A histidine on a short helical stretch marks one edge of this site on a RelE/ParE family toxin from a Nocardiopsis type II toxin-antitoxin system. Beside it lie largely hydrophobic strands and more polar loops, which a 93-residue minibinder faces with its first two helices. All structures here are computed, so every effect on binding is a prediction rather than a measurement.

Target sequence: MYKVDFDDVAKEQLRELPEHLRPPLAALMDLLELQPWSGAPYNRARPDANIRVHSLGEESQCSVIYLIVDHLELVEILRIIWVD

Starting binder: NKEEEELIDDFAIHTLKVLKKEAEDLLEAADEKDPEAIKAQRKEIRDAVEEIFEIYVNNMDEEEKKENEKDIALLKLLKDEIDDLLEKAEKKQ

This is the structural model for those sequences.
């Protein structure tokens, strides 16, 4: 089971995150603990690469970019980006 | 928030700083891990560094390289530091 941590930039974004996106983000963190590779590759030219992306919200208005450190079973959230 | 106007190099720089910390942690633990685990984690970190360069540096034209000269130099410095840390971790095992 992977540990999900936030980079300093992502922590600041988390503090500003709209309340309606917090439950979907929590659900994503649970998913990432079990299935970190479920996100799309950030770089489509490298489909197996460790930088991944998930979309949140019914209109995919929030993107979460994260790094998998597979051999530490760690997910590092790098950016949380949304459109209000 | 909108990160669309944040410079691509800022995300790249922060990602390499995360990878540098992972390389530092690997070096600190190197004598406690088996050699195959060290080899695999070194490759994982190097591949991520290469992905960042492929996305943000390798496809720049000459004008873009000049406009981003300082950030490219910082990315190369971070890559060199990561490579040095990973080499030291390999030798420590």
């Amino acid at each position: 089971m992977y540990k999900v941590d936030f980079d300093d930039v992502a922590k600041e974004q988390l503090r500003e995150l709209p309340e309606h996106l917090r439950p979907p983000l929590a659900a994503l963190m649970d998913l990432l603990e079990l299935q970190p590779w479920s996100g799309a590759p950030y770089n489509r030219a490298r489909p197996d690469a460790n930088i991944r992306v998930h979309s949140l919200g019914e209109e995919s208005q929030c993107s979460v970019i994260y790094l998998i450190v597979d051999h530490l079973e760690l997910v590092e959230i790098l950016r949380i980006i949304w459109v209000d | 928030n909108k990160e669309e106007e944040e410079l691509i190099d800022d995300f790249a720089i922060h990602t390499l700083k995360v990878l540098k910390k992972e390389a530092e942690d690997l070096l600190e633990a190197a004598d406690e891990k088996d050699p195959e685990a060290i080899k695999a984690q070194r490759k994982e970190i190097r591949d991520a560094v290469e992905e960042i360069f492929e996305i943000y540096v390798n496809n720049m034209d000459e004008e873009e390289k000049k406009e981003n000269e300082k950030d490219i130099a910082l990315l190369k410095l971070l890559k060199d530091e990561i490579d040095d840390l990973l080499e030291k971790a390999e030798k420590k095992q």

Each variant is built on and compared with the template, the best design so far. All replacements are in the binder.

## Variant 1: E54S

E54, on helix 2, forms a salt bridge with target R46. With serine there, the design ranks worse and the template stays. The variant has no reliable modelled pose, so loss of the charge pair is only a possible cause.

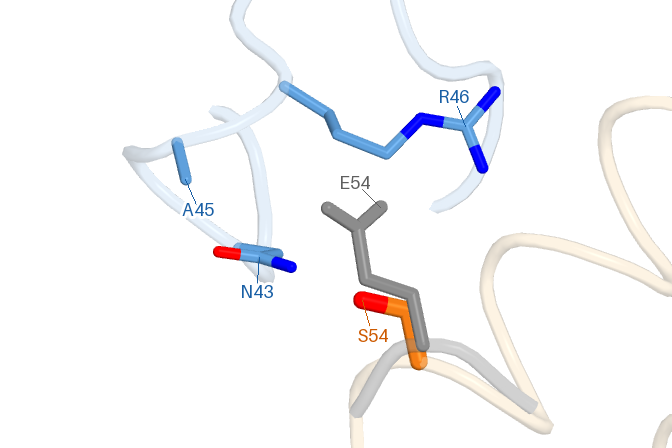
E54S near target N43, A45 and R46, with the old side chain gray, the new one orange and target residues blue. Throughout, dashed lines are the polar contacts of just the one model drawn; the text follows the consensus of the predictions, so the two can differ.

## Variant 2: D34S, Q41I and E44D

Loop residue D34 has no stable contact. On helix 2, Q41 rests against target H71 and L72, while E44 hydrogen-bonds to target N50 and H71 but sits near the negative D70. The variant is a better predicted binder and becomes the template.

S34 stays free and I41 keeps the same partners. D44 bonds to target H71 and the backbone of D70 and H71 without the close approach of like charges, and binder H14 gains a bond to target R79. Reduced repulsion may contribute, though this variant cannot separate the replacements.

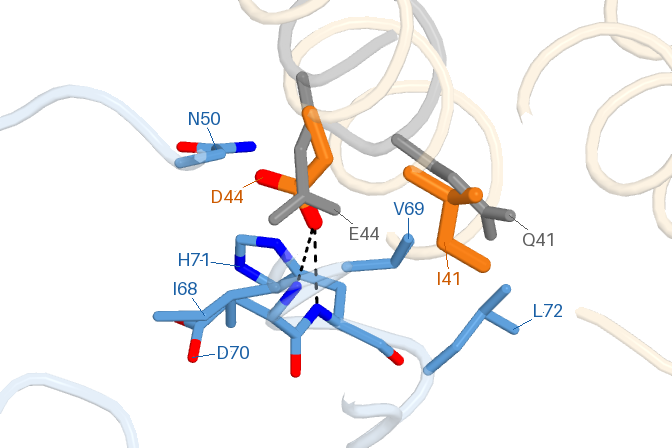
E44D and Q41I beside target N50, V69, D70, H71 and L72.

## Variant 3: K33I and E50D

K33, in a loop, grazes target L72, and E50, on helix 2, grazes target R46. Predicted binding is far weaker, and both replacements are dropped. No dependable pose emerges, and such faint original contacts do not explain the loss.

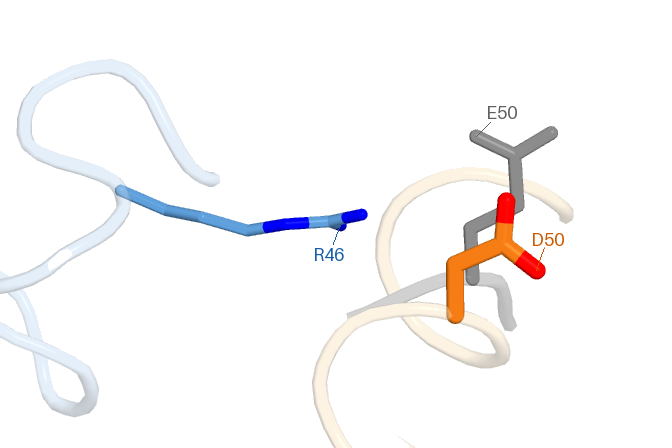
E50D next to target R46.

## Variant 4: E51S

E51 extends from helix 2 to lie against target R46, A49 and I51. Serine is predicted to be very damaging and is not kept. The binder's placement becomes uncertain, suggesting that this template relies on the long glutamate to engage the target loop.

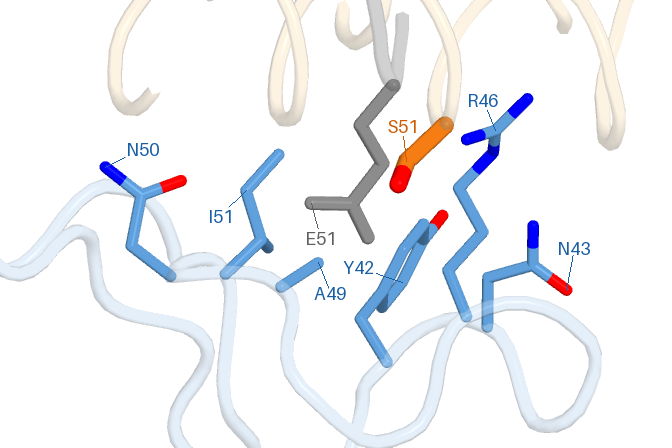
E51S among target N43, R46, A49 and I51.

## Variant 5: D44Q

D44 nestles against target V69, D70 and H71, bonding to the backbone there. Glutamine ranks far worse, so aspartate stays. With no trustworthy pose, one can only infer that a longer, neutral side chain fits these backbone groups poorly.

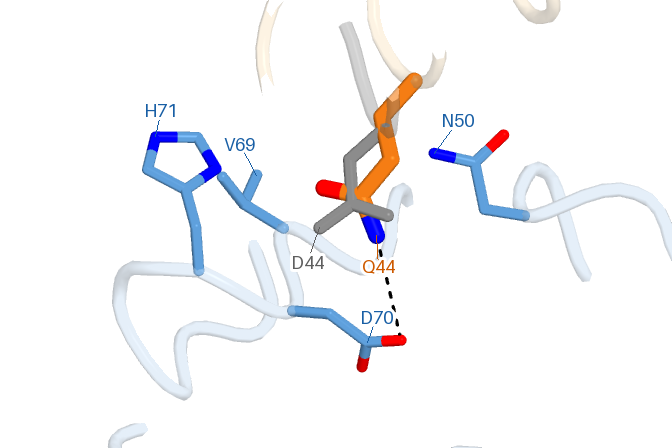
D44Q near target N50, V69, D70 and H71.

## Variant 6: D44E

The same aspartate, bonded to target H71 and the nearby backbone, returns to the original glutamate. This is expected to hurt, and the template is unchanged. E44 still makes hydrogen bonds, but its extra methylene again brings negative charge near target D70. This reversal isolates a benefit of D44, plausibly reduced repulsion.

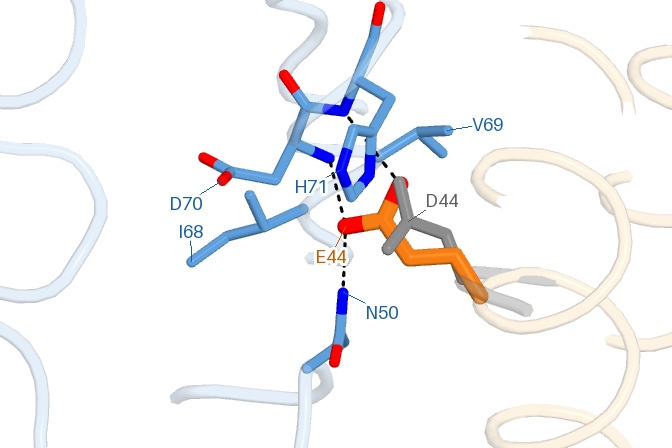
D44E with target N50, I68, V69, D70 and H71.

## Variant 7: E22A and A48K

E22, on helix 1, touches target L74 close to the like-charged E76, and A48, on helix 2, brushes target L67. The variant is a much poorer predicted binder and is discarded. Its pose is unresolved. Lysine may crowd a hydrophobic surface, but the loss of E22 could also matter.

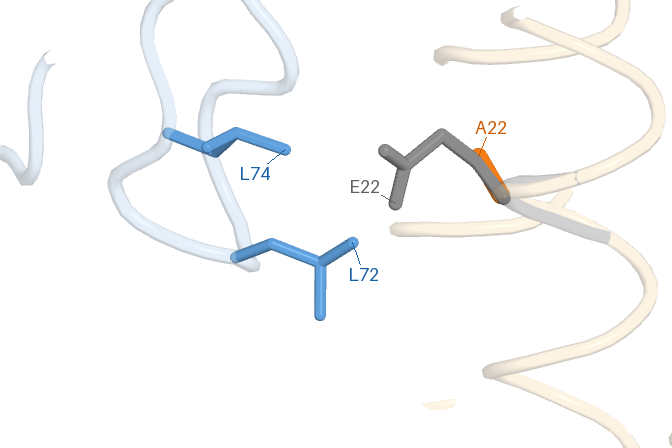
E22A near target L72 and L74, with the variant laid onto the template's pose.

## Variant 8: F11Y

F11, on helix 1, sits among target Y42, I65, L78 and R79. Adding a hydroxyl makes predicted binding far weaker, so phenylalanine remains. No convincing complex results, perhaps because this largely nonpolar pocket cannot accommodate a polar group.

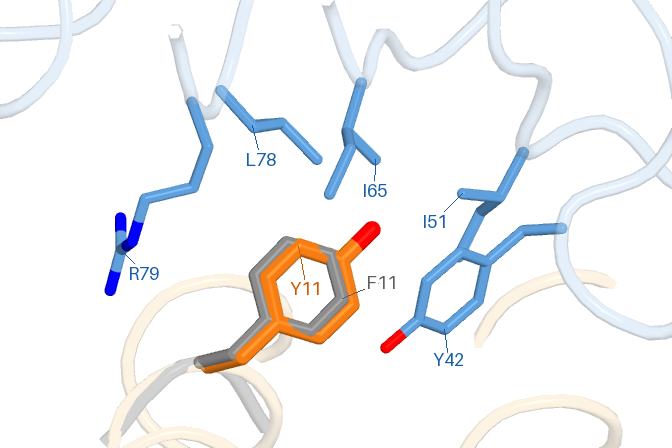
F11Y overlaid on the template's pose, among target Y42, I65, L78 and R79.

## Variant 9: E54S

Serine again replaces the glutamate paired with target R46, now in a template carrying S34, I41 and D44. This time the design ranks better and is carried forward. S54 only skims target N43 and R46, which does not explain the gain. The contrast with variant 1 shows that a replacement's effect can depend on the rest of the binder.

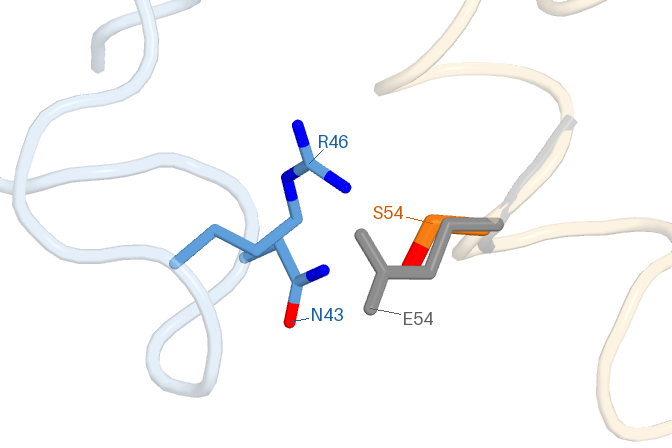
E54S beside target N43 and R46.

## Variant 10: D44E

With S54 in place, glutamate again replaces the aspartate bonded to the backbone of target D70 and H71. It ranks far worse and is rejected. There is no reliable pose, but the result agrees with a preference for the shorter acid.

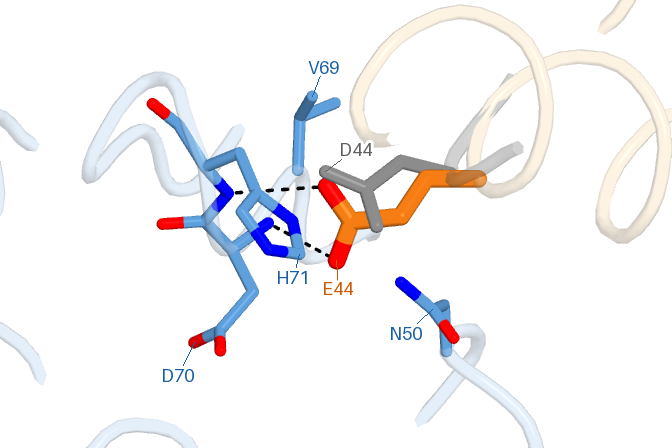
D44E facing target N50, V69, D70 and H71.

## Variant 11: N1Q and E51F

The terminal N1 lightly touches target I81 and W82. E51 contacts target N43, A49 and I51 and now has a salt bridge to R46. The pair is expected to hurt greatly and is set aside.

Q1 makes no lasting contact, while F51 keeps the glutamate's neighbors and adds target Y42. The lost salt bridge or the ring's bulk may be responsible, though neither replacement is tested alone.

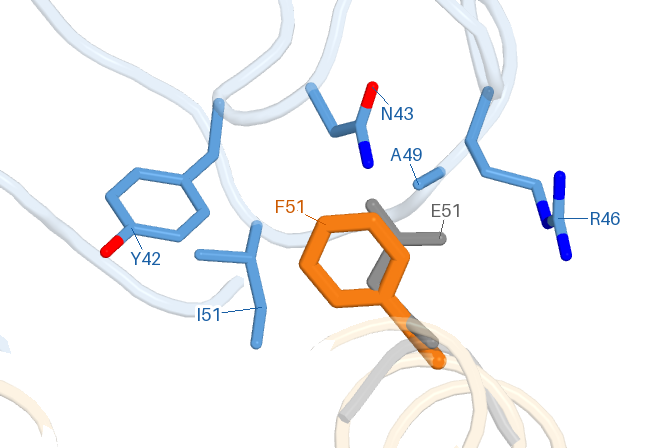
E51F against target Y42, N43, R46, A49 and I51.

## Variant 12: A40F and Y56H

On helix 2, A40 touches target H71 and Y56 hydrogen-bonds to target Y42. Predicted binding is much weaker, and the template stands. F40 still meets H71, whereas H56 hardly reaches Y42. Crowding at 40, the missing bond at 56, or both could account for this.

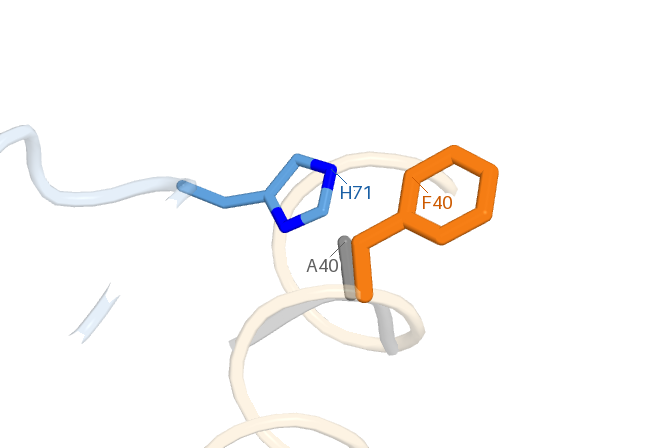
A40F beside target H71.

## Variant 13: E3T and H14W

On helix 1, E3 has no steady partner, while H14 bonds to target D7 and R79 and touches V9 and L78. The combination is predicted to be very damaging and is dropped. The binder finds no clear pose. H14W is the likelier cause, since the larger tryptophan cannot reproduce histidine's pairing of donor and acceptor.

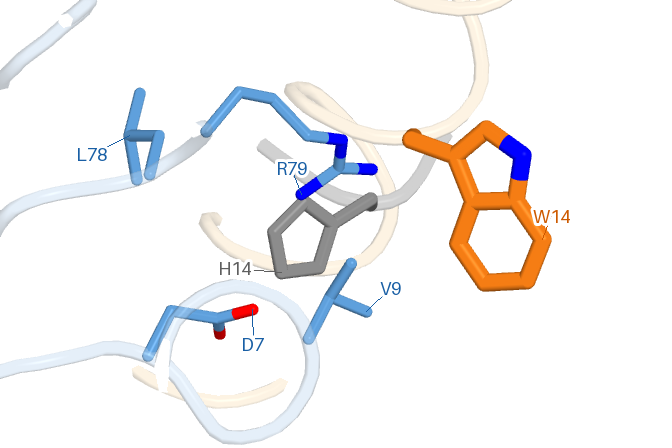
H14W among target D7, V9, L78 and R79.

## Variant 14: A40G

Glycine removes the methyl group of A40, which rests against target H71. The replacement is predicted to be advantageous and enters the template. The backbone of G40 now hydrogen-bonds to H71. Glycine usually destabilizes a helix, but here it may compensate by letting the histidine reach the main chain.

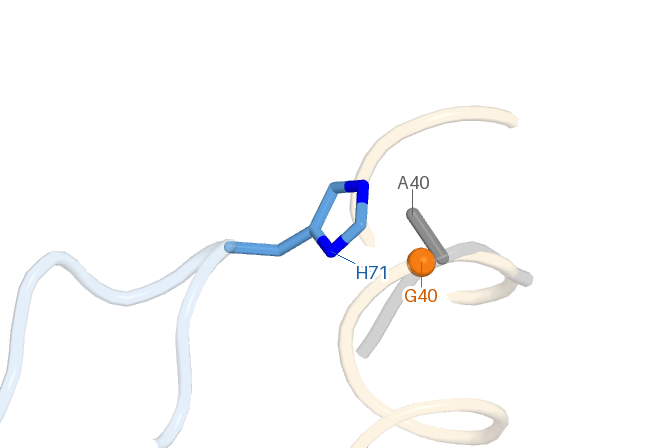
A40G next to target H71.

## Variant 15: N1W and I41L

N1 now has no stable contact, and I41 lies against target H71 and L72. The variant ranks far worse and is not kept.

W1 grazes target V83 and L41 retains the isoleucine's partners, but binder V18 and L19 lose contact with target E76 and L67, respectively, and binder E51 loses a bond to target N43. Leucine's different branching may shift the helices, although W1 could contribute.

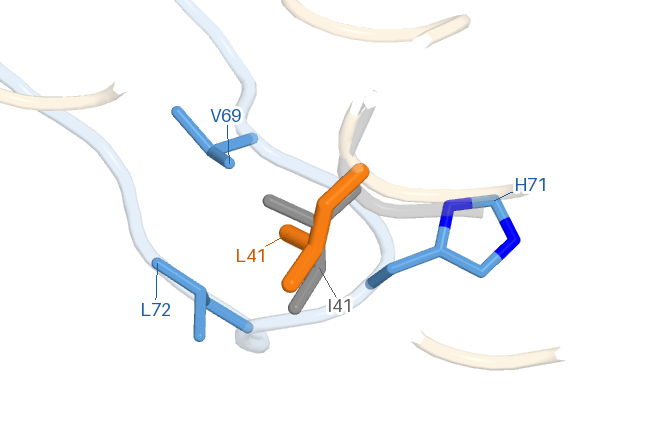
I41L near target V69, H71 and L72.

## Variant 16: E3K, F11R and Y56N

E3 has no regular partner, F11 fills the pocket by target I65, L78 and R79, and Y56 bonds to target Y42. This is a far poorer predicted binder, so none is retained. Its pose is uncertain. Placing arginine in a nonpolar pocket beside another arginine is a plausible cost, as is shortening residue 56.

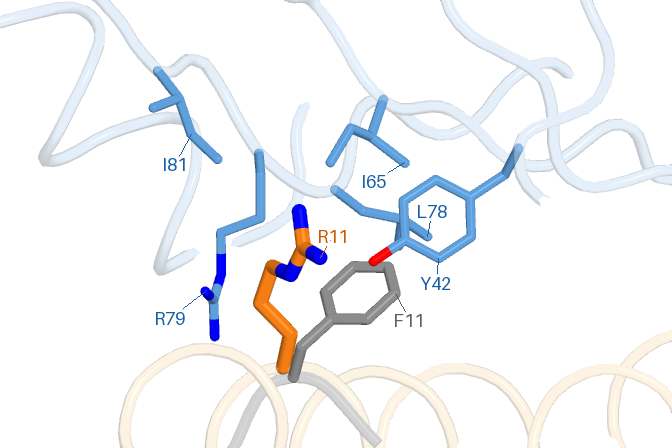
F11R laid onto the template's pose, with target Y42, I65, L78, R79 and I81.

## Variant 17: E22H and E51S

E22 sits near the negative target E76. E51 bonds to target N43, pairs with R46 and touches A49 and I51. Predicted binding is stronger, and both replacements join the template.

H22 contacts target V69 and hydrogen-bonds to E76, turning a likely repulsion into an attraction. The S51 backbone and S54 bond to target N43, and the A48 backbone bonds to target N50, suggesting that helix 2 settles closer. E51S alone ranks far worse in variant 4, so H22 or the intervening S54 and G40 may be what makes serine acceptable.

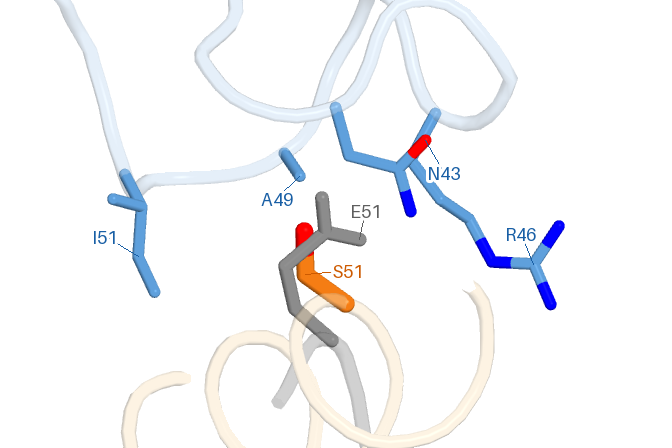
E51S beside target N43, R46, A49 and I51.

## Variant 18: A48G

A48 touches target I51 and bonds through its backbone to target N50. Glycine is predicted to be tolerated, ranking about the same, and the template keeps alanine. The backbone bond survives, while the I51 contact and the bond from binder H14 to target R79 disappear. Neither seems essential here.

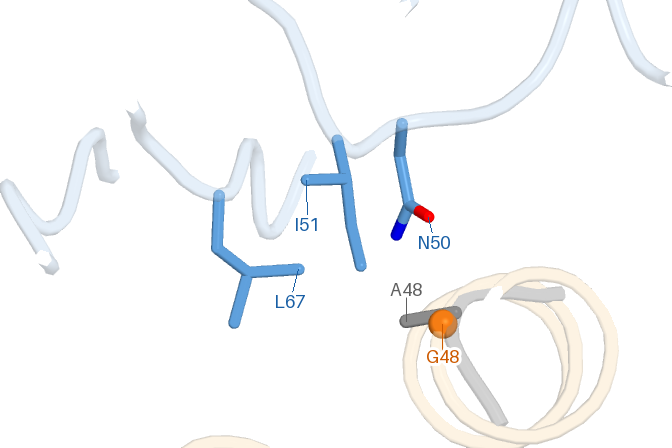
A48G near target N50, I51 and L67.

## Variant 19: I38A and A48G

Glycine again replaces the alanine beside target N50 and I51, and alanine replaces I38, a helix 2 residue without a stable target contact. Predicted binding is essentially unchanged, and neither is adopted. G48 keeps its backbone bond and A38 stays off the interface, which probably explains the neutral result.

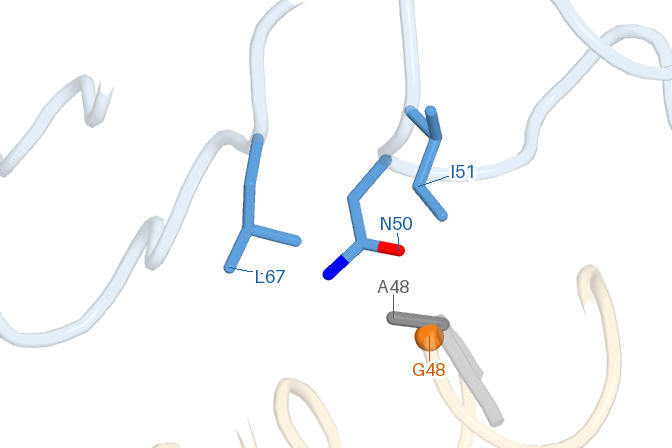
A48G with target N50, I51 and L67 around it.

## The resulting design

The best design is variant 17, carrying E22H, D34S, A40G, Q41I, E44D, E51S and E54S. It ranks far better than the start, and its interface is predicted with confidence.

Final binder: NKEEEELIDDFAIHTLKVLKKHAEDLLEAADEKSPEAIKGIRKDIRDAVESIFSIYVNNMDEEEKKENEKDIALLKLLKDEIDDLLEKAEKKQ

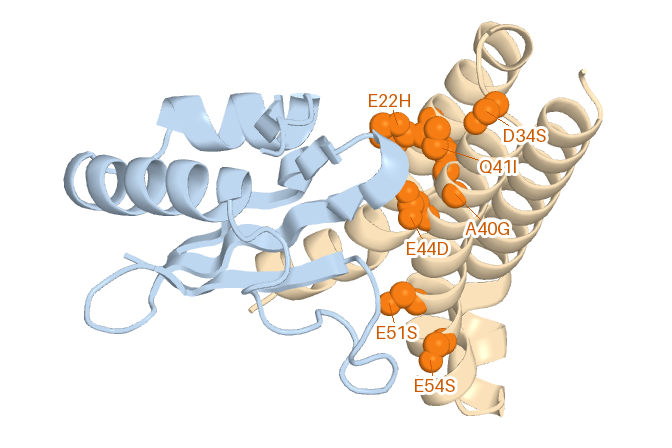
The final complex, with the target pale blue, the binder pale orange and side chains that differ from the start as orange spheres.

## What the target wants

On helix 1, the predictions favor phenylalanine at 11 for the pocket of target Y42, I65, L78 and R79, and histidines at 14 and 22 to bond with the target acids D7 and E76. The histidines are tested only alongside other replacements. Binder V18 and L19, with I52 and I55 on helix 2, supply hydrophobic contacts but are never varied.

On helix 2, the clearest preferences surround target H71: aspartate at 44 and glycine at 40, with less direct support for isoleucine at 41. Along the target loop bearing N43 and N50, the predictions accept alanine or glycine at 48 and favor serines at 51 and 54, though only in the presence of other replacements.

The predictions argue against polar or charged groups at 11 and longer side chains at 44. More tentatively, they disfavor bulk at 14, 40, 48 and 51, replacing the tyrosine at 56, and placing negative charge too close to target D70 or E76.